Mutating an antibody Fv against a peptidase domain protein

The target was the peptidase S24/S26A/S26B/S26C domain-containing protein from Actinomycetes.

Target sequence: MRFFAARVSGPSMVPTLRSGDLILARRTTSARPGDVVVARFRSRPDLLVVKRVVRAEAGGWWLVSDNGLTSDDSRAYGVADVVGRVIARYWPSPRSVMRHKGTGVTEP

Starting Fv, numbered sequentially along each chain: VH: QVQLQESGPGLVKPSETLSLTCAVSGHSITSSNNLGWIRQPPGRGLEWIGSIYRGGRTYTNPSLKSRATISVDTSKNQFSLKLNSVTAADTAVYYCARSDEDISFFAYWGQGTLVTVSS VL: DIQLTQSPSFLSASVGDRVTIICRASQGILNYLAWYQQKPGKAPKLLIYAASYLQSGVPSRFSGSGSGTEFTLTISSLQPEDFATYYCQQDFDKPQTFGQGTKVEIK

Here is the predicted structure of the unmutated complex.
Amino acid sequence: MRFFAARVSGPSMVPTLRSGDLILARRTTSARPGDVVVARFRSRPDLLVVKRVVRAEAGGWWLVSDNGLTSDDSRAYGVADVVGRVIARYWPSPRSVMRHKGTGVTEP
Amino acid sequence: QVQLQESGPGLVKPSETLSLTCAVSGHSITSSNNLGWIRQPPGRGLEWIGSIYRGGRTYTNPSLKSRATISVDTSKNQFSLKLNSVTAADTAVYYCARSDEDISFFAYWGQGTLVTVSS
Amino acid sequence: DIQLTQSPSFLSASVGDRVTIICRASQGILNYLAWYQQKPGKAPKLLIYAASYLQSGVPSRFSGSGSGTEFTLTISSLQPEDFATYYCQQDFDKPQTFGQGTKVEIK
Repeated sequence: MRFFAARVSGPSMVPTLRSGDLILARRTTSARPGDVVVARFRSRPDLLVVKRVVRAEAGGWWLVSDNGLTSDDSRAYGVADVVGRVIARYWPSPRSVMRHKGTGVTEP
Repeated sequence: QVQLQESGPGLVKPSETLSLTCAVSGHSITSSNNLGWIRQPPGRGLEWIGSIYRGGRTYTNPSLKSRATISVDTSKNQFSLKLNSVTAADTAVYYCARSDEDISFFAYWGQGTLVTVSS
Repeated sequence: DIQLTQSPSFLSASVGDRVTIICRASQGILNYLAWYQQKPGKAPKLLIYAASYLQSGVPSRFSGSGSGTEFTLTISSLQPEDFATYYCQQDFDKPQTFGQGTKVEIK
């Protein structure tokens, strides 16, 4: 299947995504810096997580949470493998999930 | 009352290894997301040396060209820095620091120890 | 490496003044920015984490704002104990980096 749905758990992607959000992802193993992805940390292969891509590393991806109040990302768990790229939240209401470009400009 | 205290030699000869230990009291180091070493050359700014994150992953500043090693001893509630092949450029006040449970920024700092590299 | 540039590097102010310090990142760092205060001969003290959250025990006259590439530290009414050097710091990507510092002195 080219697409799949997932439920966000926990606060790590606040304010981009909140616990309980239902998201749509495109199945892929590749990503670009700034994408929001569904992934598995190689050190925790039993869990799927939602994180933002910083860069490629060691044949996988270095990921961070959007929520700066957390450190439950590659800083703690190392390199991850991408399972899908998040396109949108569709519940509680539809919203596209924006890629952040590596140039550092974040203003709408 | 969380306290951190750096210990180690204040004078190190060029080409030798700088070795420091941070003793933590009042809190377990296993509850921190980030255990770090930061240095400050006299009259200069702060430089991150490296960190141990929860789960034991260690990262060091590439500017130190793999000379830095950071380790933890949970049985002693301590973490340590070794910096190999020092030069005068490594003269600085060395701080150990740690985060709170859920964040990665340094909430608690030792008072710092001056390490002078001189023959 | 992510460079943090603080503005101004040096600031002279009077007690009661509103003080604003800017930290600019060379790339987007979300809200992974902290502010520290350092007095001579002392270790840095954490003031603000995650760009805008006040550390426990820090007076409410300190506040932080911003995200992405531009961040501000504001002291709403400068007090005598606030004369110090202020540093921003990012933990978005390794190596962690600090700004060059902003020294706030009495006018």

All structures and binding changes described here were predicted by computer, and none was measured.

Step 1. VH D102Q, VL Y53V and VL D93Y together were predicted to diminish binding sharply. In the starting design, VL Asp93 in CDR-L3 formed a salt bridge with target Arg55 and lay against Val54, VL Tyr53 rested on target Leu69, and VH Asp102 only grazed the target. The variant could not be placed reliably. Losing the charge pair may have mattered, but no mutation could be singled out.

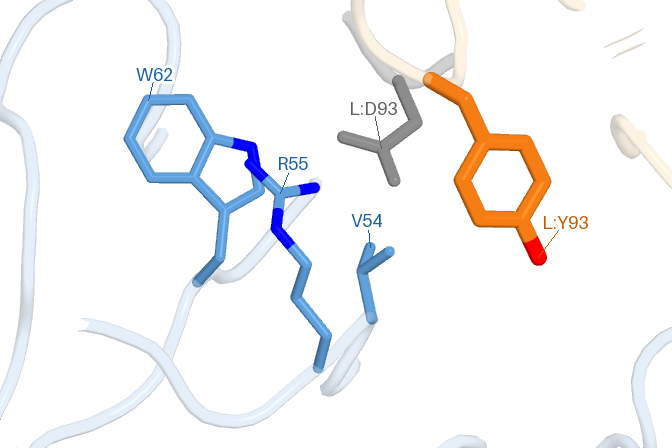
VL D93Y near target Val54, Arg55 and Trp62, with the old side chain gray, the new one orange and target residues blue. Dashes in these pictures mark polar contacts in a single prediction; only those that persist from model to model count as bonds in the text.

Step 2. With VL G28K, Y32R and Y53F, predicted affinity decreased steeply, and the pose became uncertain. VL Gly28 had made little contact, and Phe53 preserved an aromatic ring. VL Tyr32 in CDR-L1, however, had packed against target Val64, Ser65, Gly68 and Arg75 and hydrogen-bonded to the backbone of Ser65 and Asn67. Replacing that ring with a positive charge beside Arg75 was plausibly the most disruptive change.

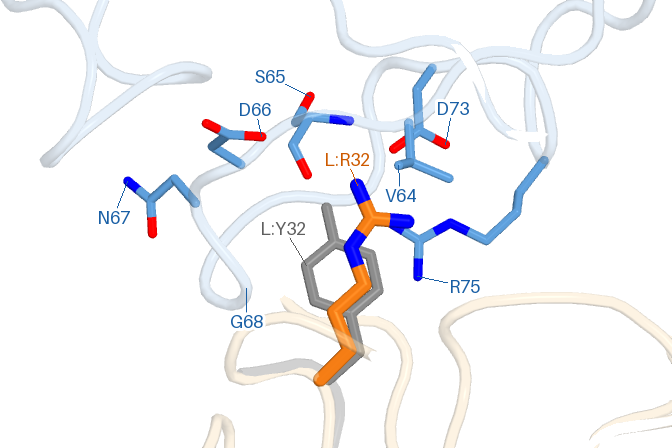
VL Y32R laid onto the incumbent's pose, with target Val64, Ser65, Gly68 and Arg75.

Step 3. VH D102S, in CDR-H3, was predicted to boost binding, and the variant became the incumbent. Aspartate had only brushed the target loop from Leu69 to Ser71, whereas serine made a backbone-to-backbone hydrogen bond with Ser71. Since that bond used no side-chain atoms, the smaller, uncharged residue probably helped by letting the loops settle together. VL Leu30 lost its packing against target Asp66.

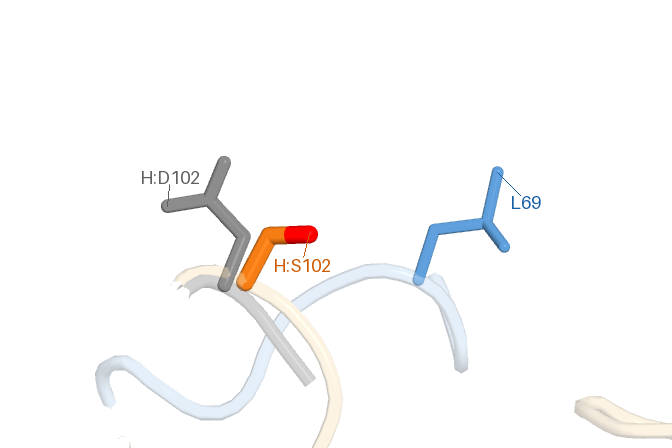
VH D102S beside target Leu69.

Step 4. VH S102L, VL A50M and VL D91E scored far below the incumbent. VH Ser102 and VL Ala50 had both met the target's loop, at Ser71 and Gly68 respectively, and VL Asp91 in CDR-L3 had held target Arg75 through a salt bridge and a backbone hydrogen bond. No dependable pose emerged. All three replacements were larger, so crowding was a possible cause, even though glutamate kept the charge.

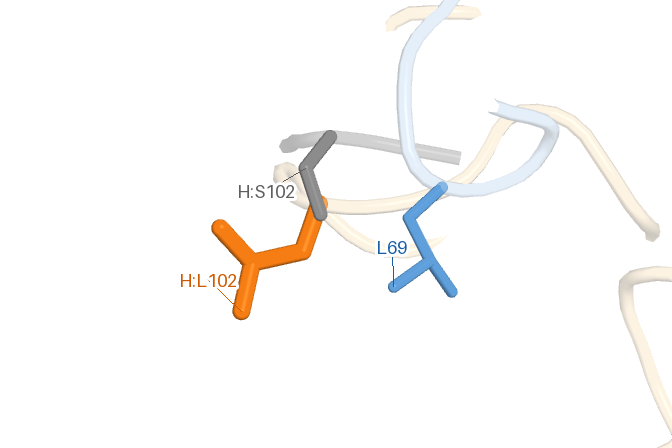
VH S102L laid onto the incumbent's pose, next to target Leu69.

Step 5. The predicted effect of VH N33D with VL N31K, D91E and D93P was strongly negative. VH Asn33 had hydrogen-bonded to target Ser71 and VL Asn31 to the backbone of Gly68, while the two VL aspartates had paired with target Arg75 and Arg55. The new contacts could not be established. Lengthening one acid and replacing the other with rigid proline may have upset both salt bridges.

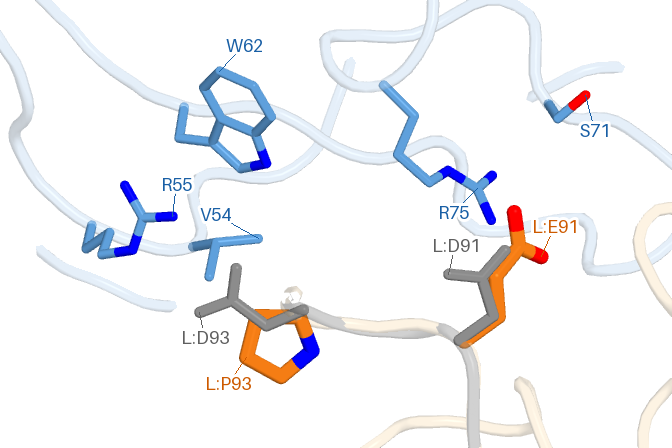
VL D91E and D93P laid onto the incumbent's pose, with target Arg55, Trp62 and Arg75.

Step 6. Combining VH N33Q with VL N31K, A50L and P95V made predicted binding stronger, and all four were carried forward. VL Leu50 in CDR-L2 reached target Leu69 as well as Gly68. The other three new residues made no lasting contact, so both asparagine hydrogen bonds disappeared. Elsewhere, VH Tyr53 gained target Ala76, VL Gln27 gained Gly104, and VL Asp93 bonded to Trp62. Against that, VH Ser104 lost its bond to target Arg75, VL Tyr32 its bond to Asn67, and VL Tyr49 its packing on Leu69. This mixed exchange did not clearly explain the gain.

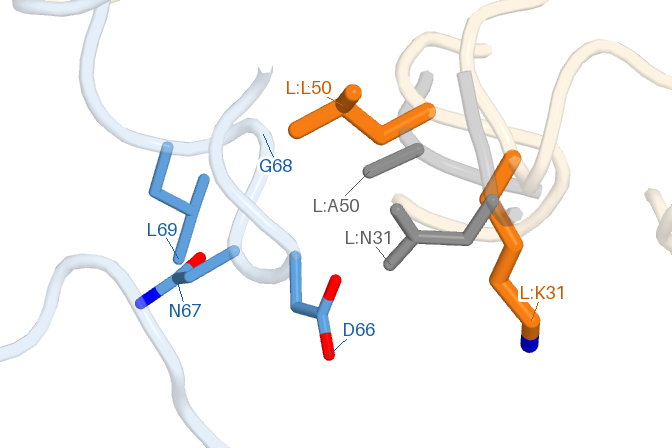
VL A50L and N31K along the target loop from Asp66 to Leu69.

Step 7. Predicted affinity increased with VH R54K, VL L50A and VL Y53N, giving a new incumbent. The restored VL Ala50 still touched target Gly68 and Leu69, so leucine was unnecessary for that contact. VL Asn53 largely withdrew from Leu69, VH Lys54 gave up the arginine's packing against target Ser71, and VH Tyr53 lost Ala76. VH Gln33 in CDR-H1 now packed against target Thr70 and hydrogen-bonded to both the backbone and side chain of Ser71. The smaller residues may together have allowed this closer fit.

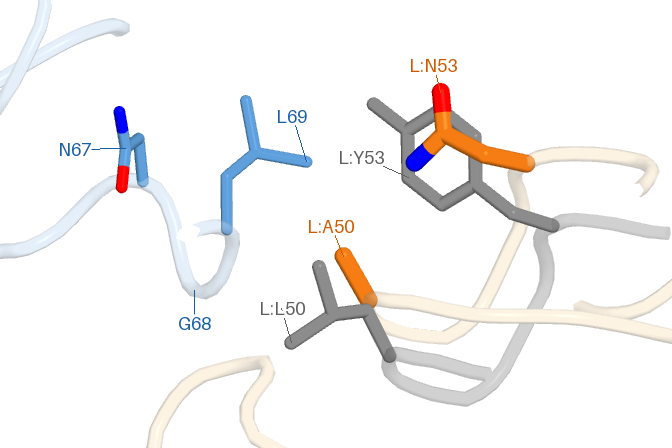
VL L50A and Y53N beside target Asn67, Gly68 and Leu69.

Step 8. VL G28Y, L30W and F92Y were predicted to diminish binding greatly. VL Gly28 and Leu30 had only skimmed the target, while VL Phe92 in CDR-L3 had covered the strand residues Val54 and Val64. The complex could not be modelled with confidence. Two bulky rings in CDR-L1, or a hydroxyl brought to the nonpolar valines, could each have spoiled the fit.

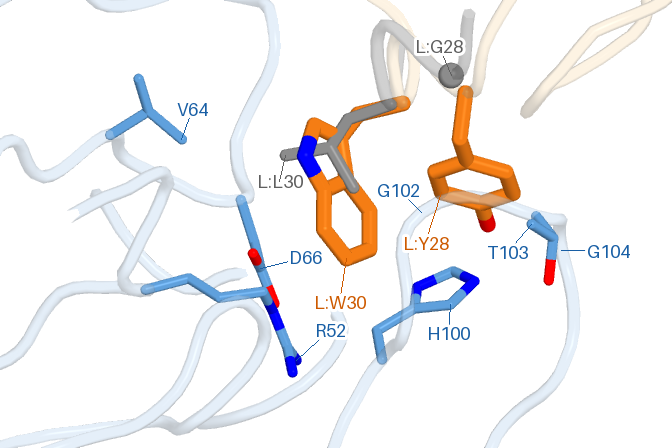
VL L30W and G28Y near target Arg52, Asp66, His100 and Gly104.

Step 9. VH S104F alone scored below the incumbent. Serine, in CDR-H3, had packed against target Thr70 and Ser71 and shared a backbone hydrogen bond with Leu69. Phenylalanine kept the packing without the bond. VL Tyr32 gained a bond to target Arg75, but VH Gln33 lost its hold on Thr70 and Ser71, suggesting that the ring was too large for this polar stretch.

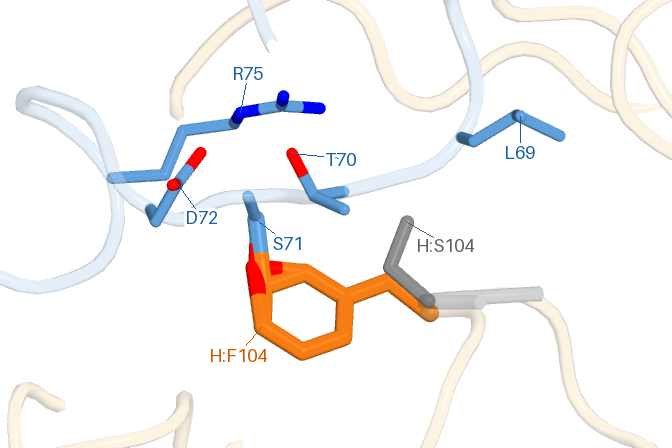
VH S104F with target Leu69, Thr70, Ser71 and Arg75.

Step 10. For VH Y53H, VL N53R and VL K94E, predicted binding was much weaker. VL Lys94 in CDR-L3 had paired with target Glu57 while lying close to Arg55. Glutamate paired with Arg55 and faced Glu57, merely trading one repulsion for another. VH His53 bonded to target Ser71, VL Arg53 packed against Leu69, and VH Lys54 gained a salt bridge to Asp72. These additions apparently did not offset the losses, which included the VH Gln33 contacts.

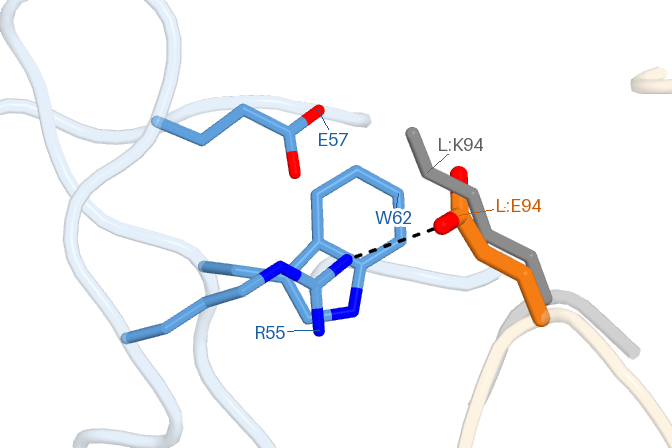
VL K94E with target Arg55, Glu57 and Trp62.

Step 11. VH Y59H, S102M and S104T with VL D93N had a negative predicted effect. VL Asn93 hydrogen-bonded to target Arg55 and Trp62 but, being neutral, could not keep the salt bridge. VH His59 in CDR-H2 retained the tyrosine's contact with target Trp62 and its bond to the Arg75 backbone, but no longer packed against Arg75. VH Thr104 and Gln33 both lost their contacts with target Thr70 and Ser71, and VH Met102 stayed peripheral. Several modest losses probably added up.

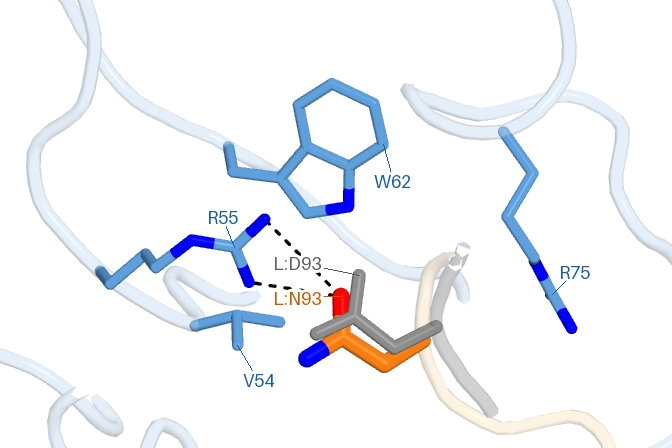
VL D93N with target Val54, Arg55, Trp62 and Arg75.

Step 12. A large decrease in predicted affinity followed VL L30F, A50M, D91L and D93E. VL Phe30 reached target His100, VL Met50 kept Gly68 but lost Leu69, and VL Glu93 kept the Arg55 salt bridge without the Trp62 bond. VL Leu91 scarcely met target Arg75, losing both of the aspartate's polar interactions. Depriving this central arginine of its counter-charge was a likely cost, although it was not tested separately.

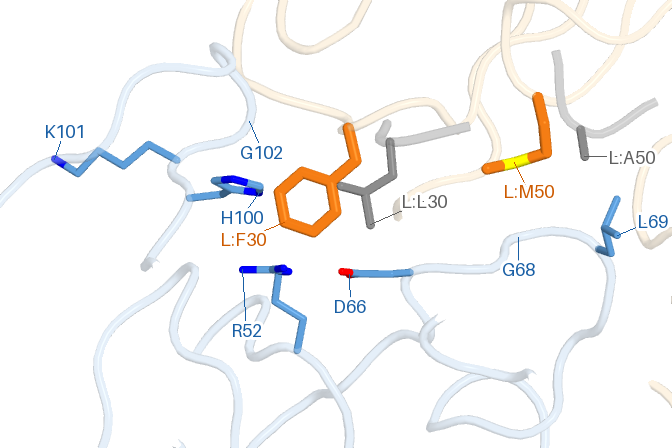
VL L30F and A50M near target Gly68, Leu69 and His100.

Step 13. VH Y53F, R57T and S102P were predicted to diminish binding. In CDR-H2, the long Arg57 side chain had lain across target Ala76, Tyr77 and Gly78, at the end of a short helix. Threonine offered only a hydrogen bond to the Ala76 backbone. VH Phe53 kept target Arg75 but lost Ser71, VH Pro102 made little contact, and VH Gln33 retained only its bond to the Ser71 side chain. Reduced coverage was a reasonable explanation.

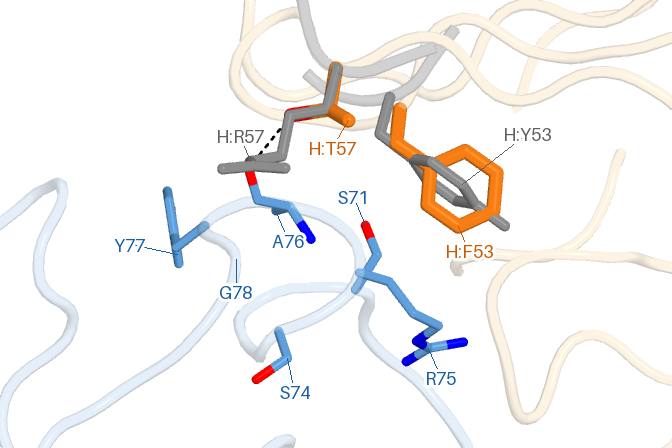
VH R57T and Y53F with target Ser71, Arg75, Ala76, Tyr77 and Gly78.

Step 14. The variant with VL N53H, D91K and F92P scored far below the incumbent. VL Lys91 preserved the backbone hydrogen bond to target Arg75 but put a like charge where the salt bridge had been. VL Pro92 touched target Val105 in place of Val54 and Val64, and VL His53 had no stable contact. Repulsion and lost nonpolar packing probably both contributed.

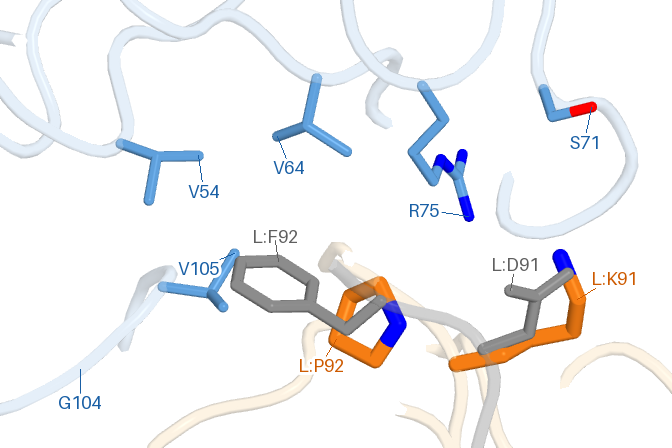
VL F92P and D91K with target Val54, Val64, Arg75 and Val105.

Step 15. Predicted binding was far weaker with VH Y53F and S102N plus VL Y32T and D93S, and no reliable pose was found. VH Tyr53 had rested on target Ser71 and Arg75, while VH Ser102 had been marginal. Threonine was probably too short to reproduce VL Tyr32's reach across target Val64, Ser65, Gly68 and Arg75, and serine lacked the charge with which VL Asp93 had held Arg55.

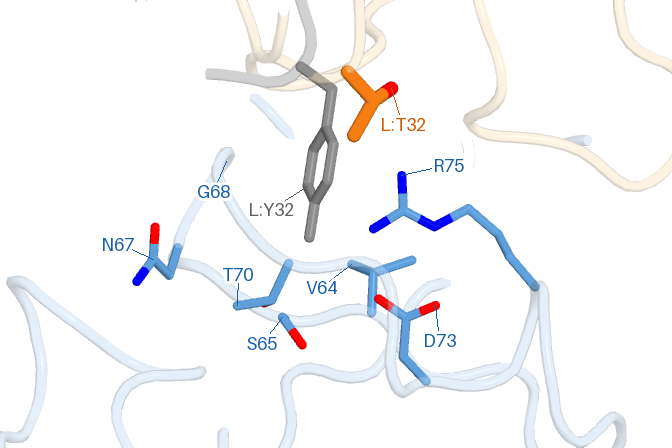
VL Y32T laid onto the incumbent's pose, with target Val64, Ser65, Gly68 and Arg75.

Step 16. VL L30W by itself decreased predicted affinity. Leucine had made only glancing contacts, whereas tryptophan packed against target Arg52 and His100. VH Asn34 and Lys54 also gained contacts, yet VH Gln33 lost Thr70 and Ser71, so the large ring may have shifted the whole Fv. The decline was milder than in step 8, implying that the other mutations there had added to the penalty.

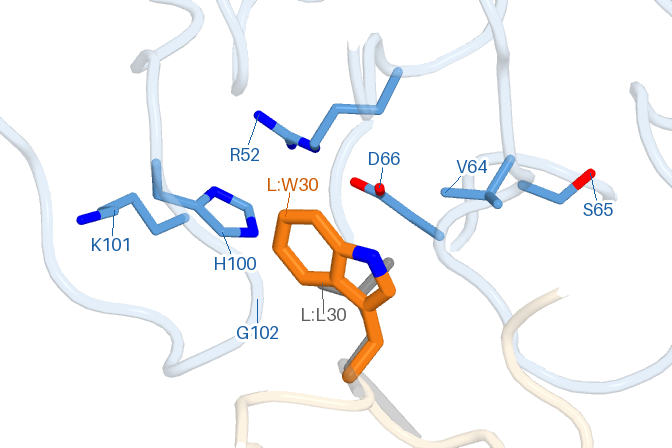
VL L30W near target Arg52, Asp66 and His100.

Step 17. VH S102E with VL I29L, F92D and K94G had a strongly negative predicted effect. VH Ser102 and VL Ile29 had lain at the margins, but VL Phe92 had covered target Val54 and Val64, and VL Lys94 had paired with Glu57 and packed against Trp62. The resulting pose was uncertain. An acid was presumably ill suited to the valines, and glycine had no side chain to take over the lysine's roles.

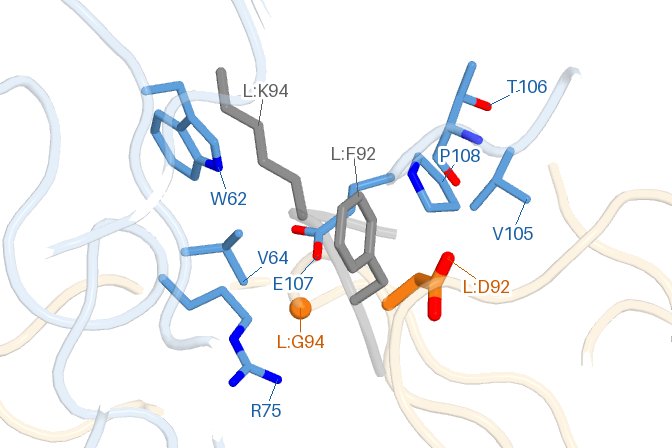
VL F92D and K94G laid onto the incumbent's pose, with target Trp62, Val64 and Arg75.

Step 18. The single mutation VL F92V was predicted to diminish binding severely. Valine lost the ring's packing against target Val54 and only brushed Val64 and Arg75. VH Gln33 also lost its contacts, while VH Arg57 and VL Tyr32 gained hydrogen bonds. Nonpolar character alone was evidently insufficient, and the site seemed to need phenylalanine's size and shape.

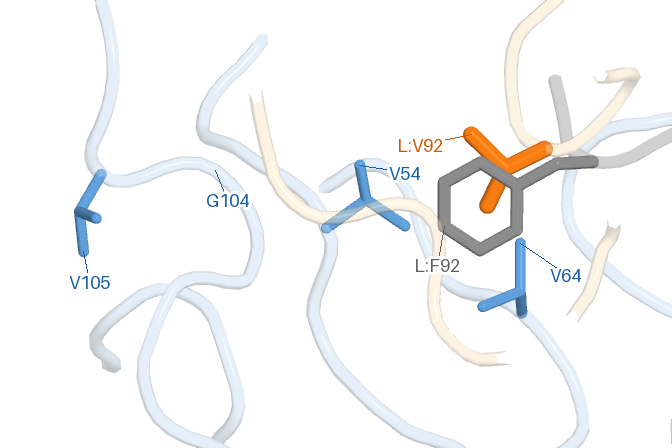
VL F92V with target Val54, Val64, Gly104 and Val105.

The best design was the incumbent from step 7, carrying VH N33Q, R54K and D102S and VL N31K, Y53N and P95V. Its interface was modelled with confidence, and its predicted binding was far stronger than that of the starting Fv.

Final sequence: VH: QVQLQESGPGLVKPSETLSLTCAVSGHSITSSQNLGWIRQPPGRGLEWIGSIYKGGRTYTNPSLKSRATISVDTSKNQFSLKLNSVTAADTAVYYCARSDESISFFAYWGQGTLVTVSS VL: DIQLTQSPSFLSASVGDRVTIICRASQGILKYLAWYQQKPGKAPKLLIYAASNLQSGVPSRFSGSGSGTEFTLTISSLQPEDFATYYCQQDFDKVQTFGQGTKVEIK

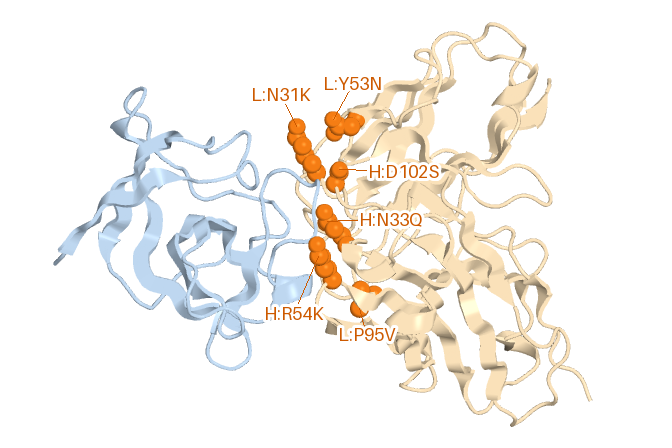
The whole final complex, with the target pale blue, the binder pale orange and side chains that differ from the start as orange spheres.

The predictions favored a binder that surrounded target Arg75, with an aspartate at VL 91 for its charge and tyrosines at VL 32, VH 53 and VH 59 for packing. On the target's strands, they favored phenylalanine at VL 92 over Val54 and Val64, aspartate at VL 93 for Arg55, and lysine at VL 94 for Glu57. The long VH Arg57 covered target Ala76 to Gly78. The target loop from Gly68 to Ser71 suited small residues, namely VH Ser102, VH Ser104 and VL Ala50, along with VH Gln33 for hydrogen bonding and VL Tyr49 against Leu69.

The clearest changes to avoid, each tested alone, were shrinking VL Phe92 to valine and placing a large ring at VH 104 or VL 30. Replacing VL Tyr32 or any of the charged CDR-L3 residues was also disfavored, although that evidence came only from combined mutations. New contacts at the rim did not raise predicted affinity when the central packing, the salt bridges or the hold on target Ser71 was lost.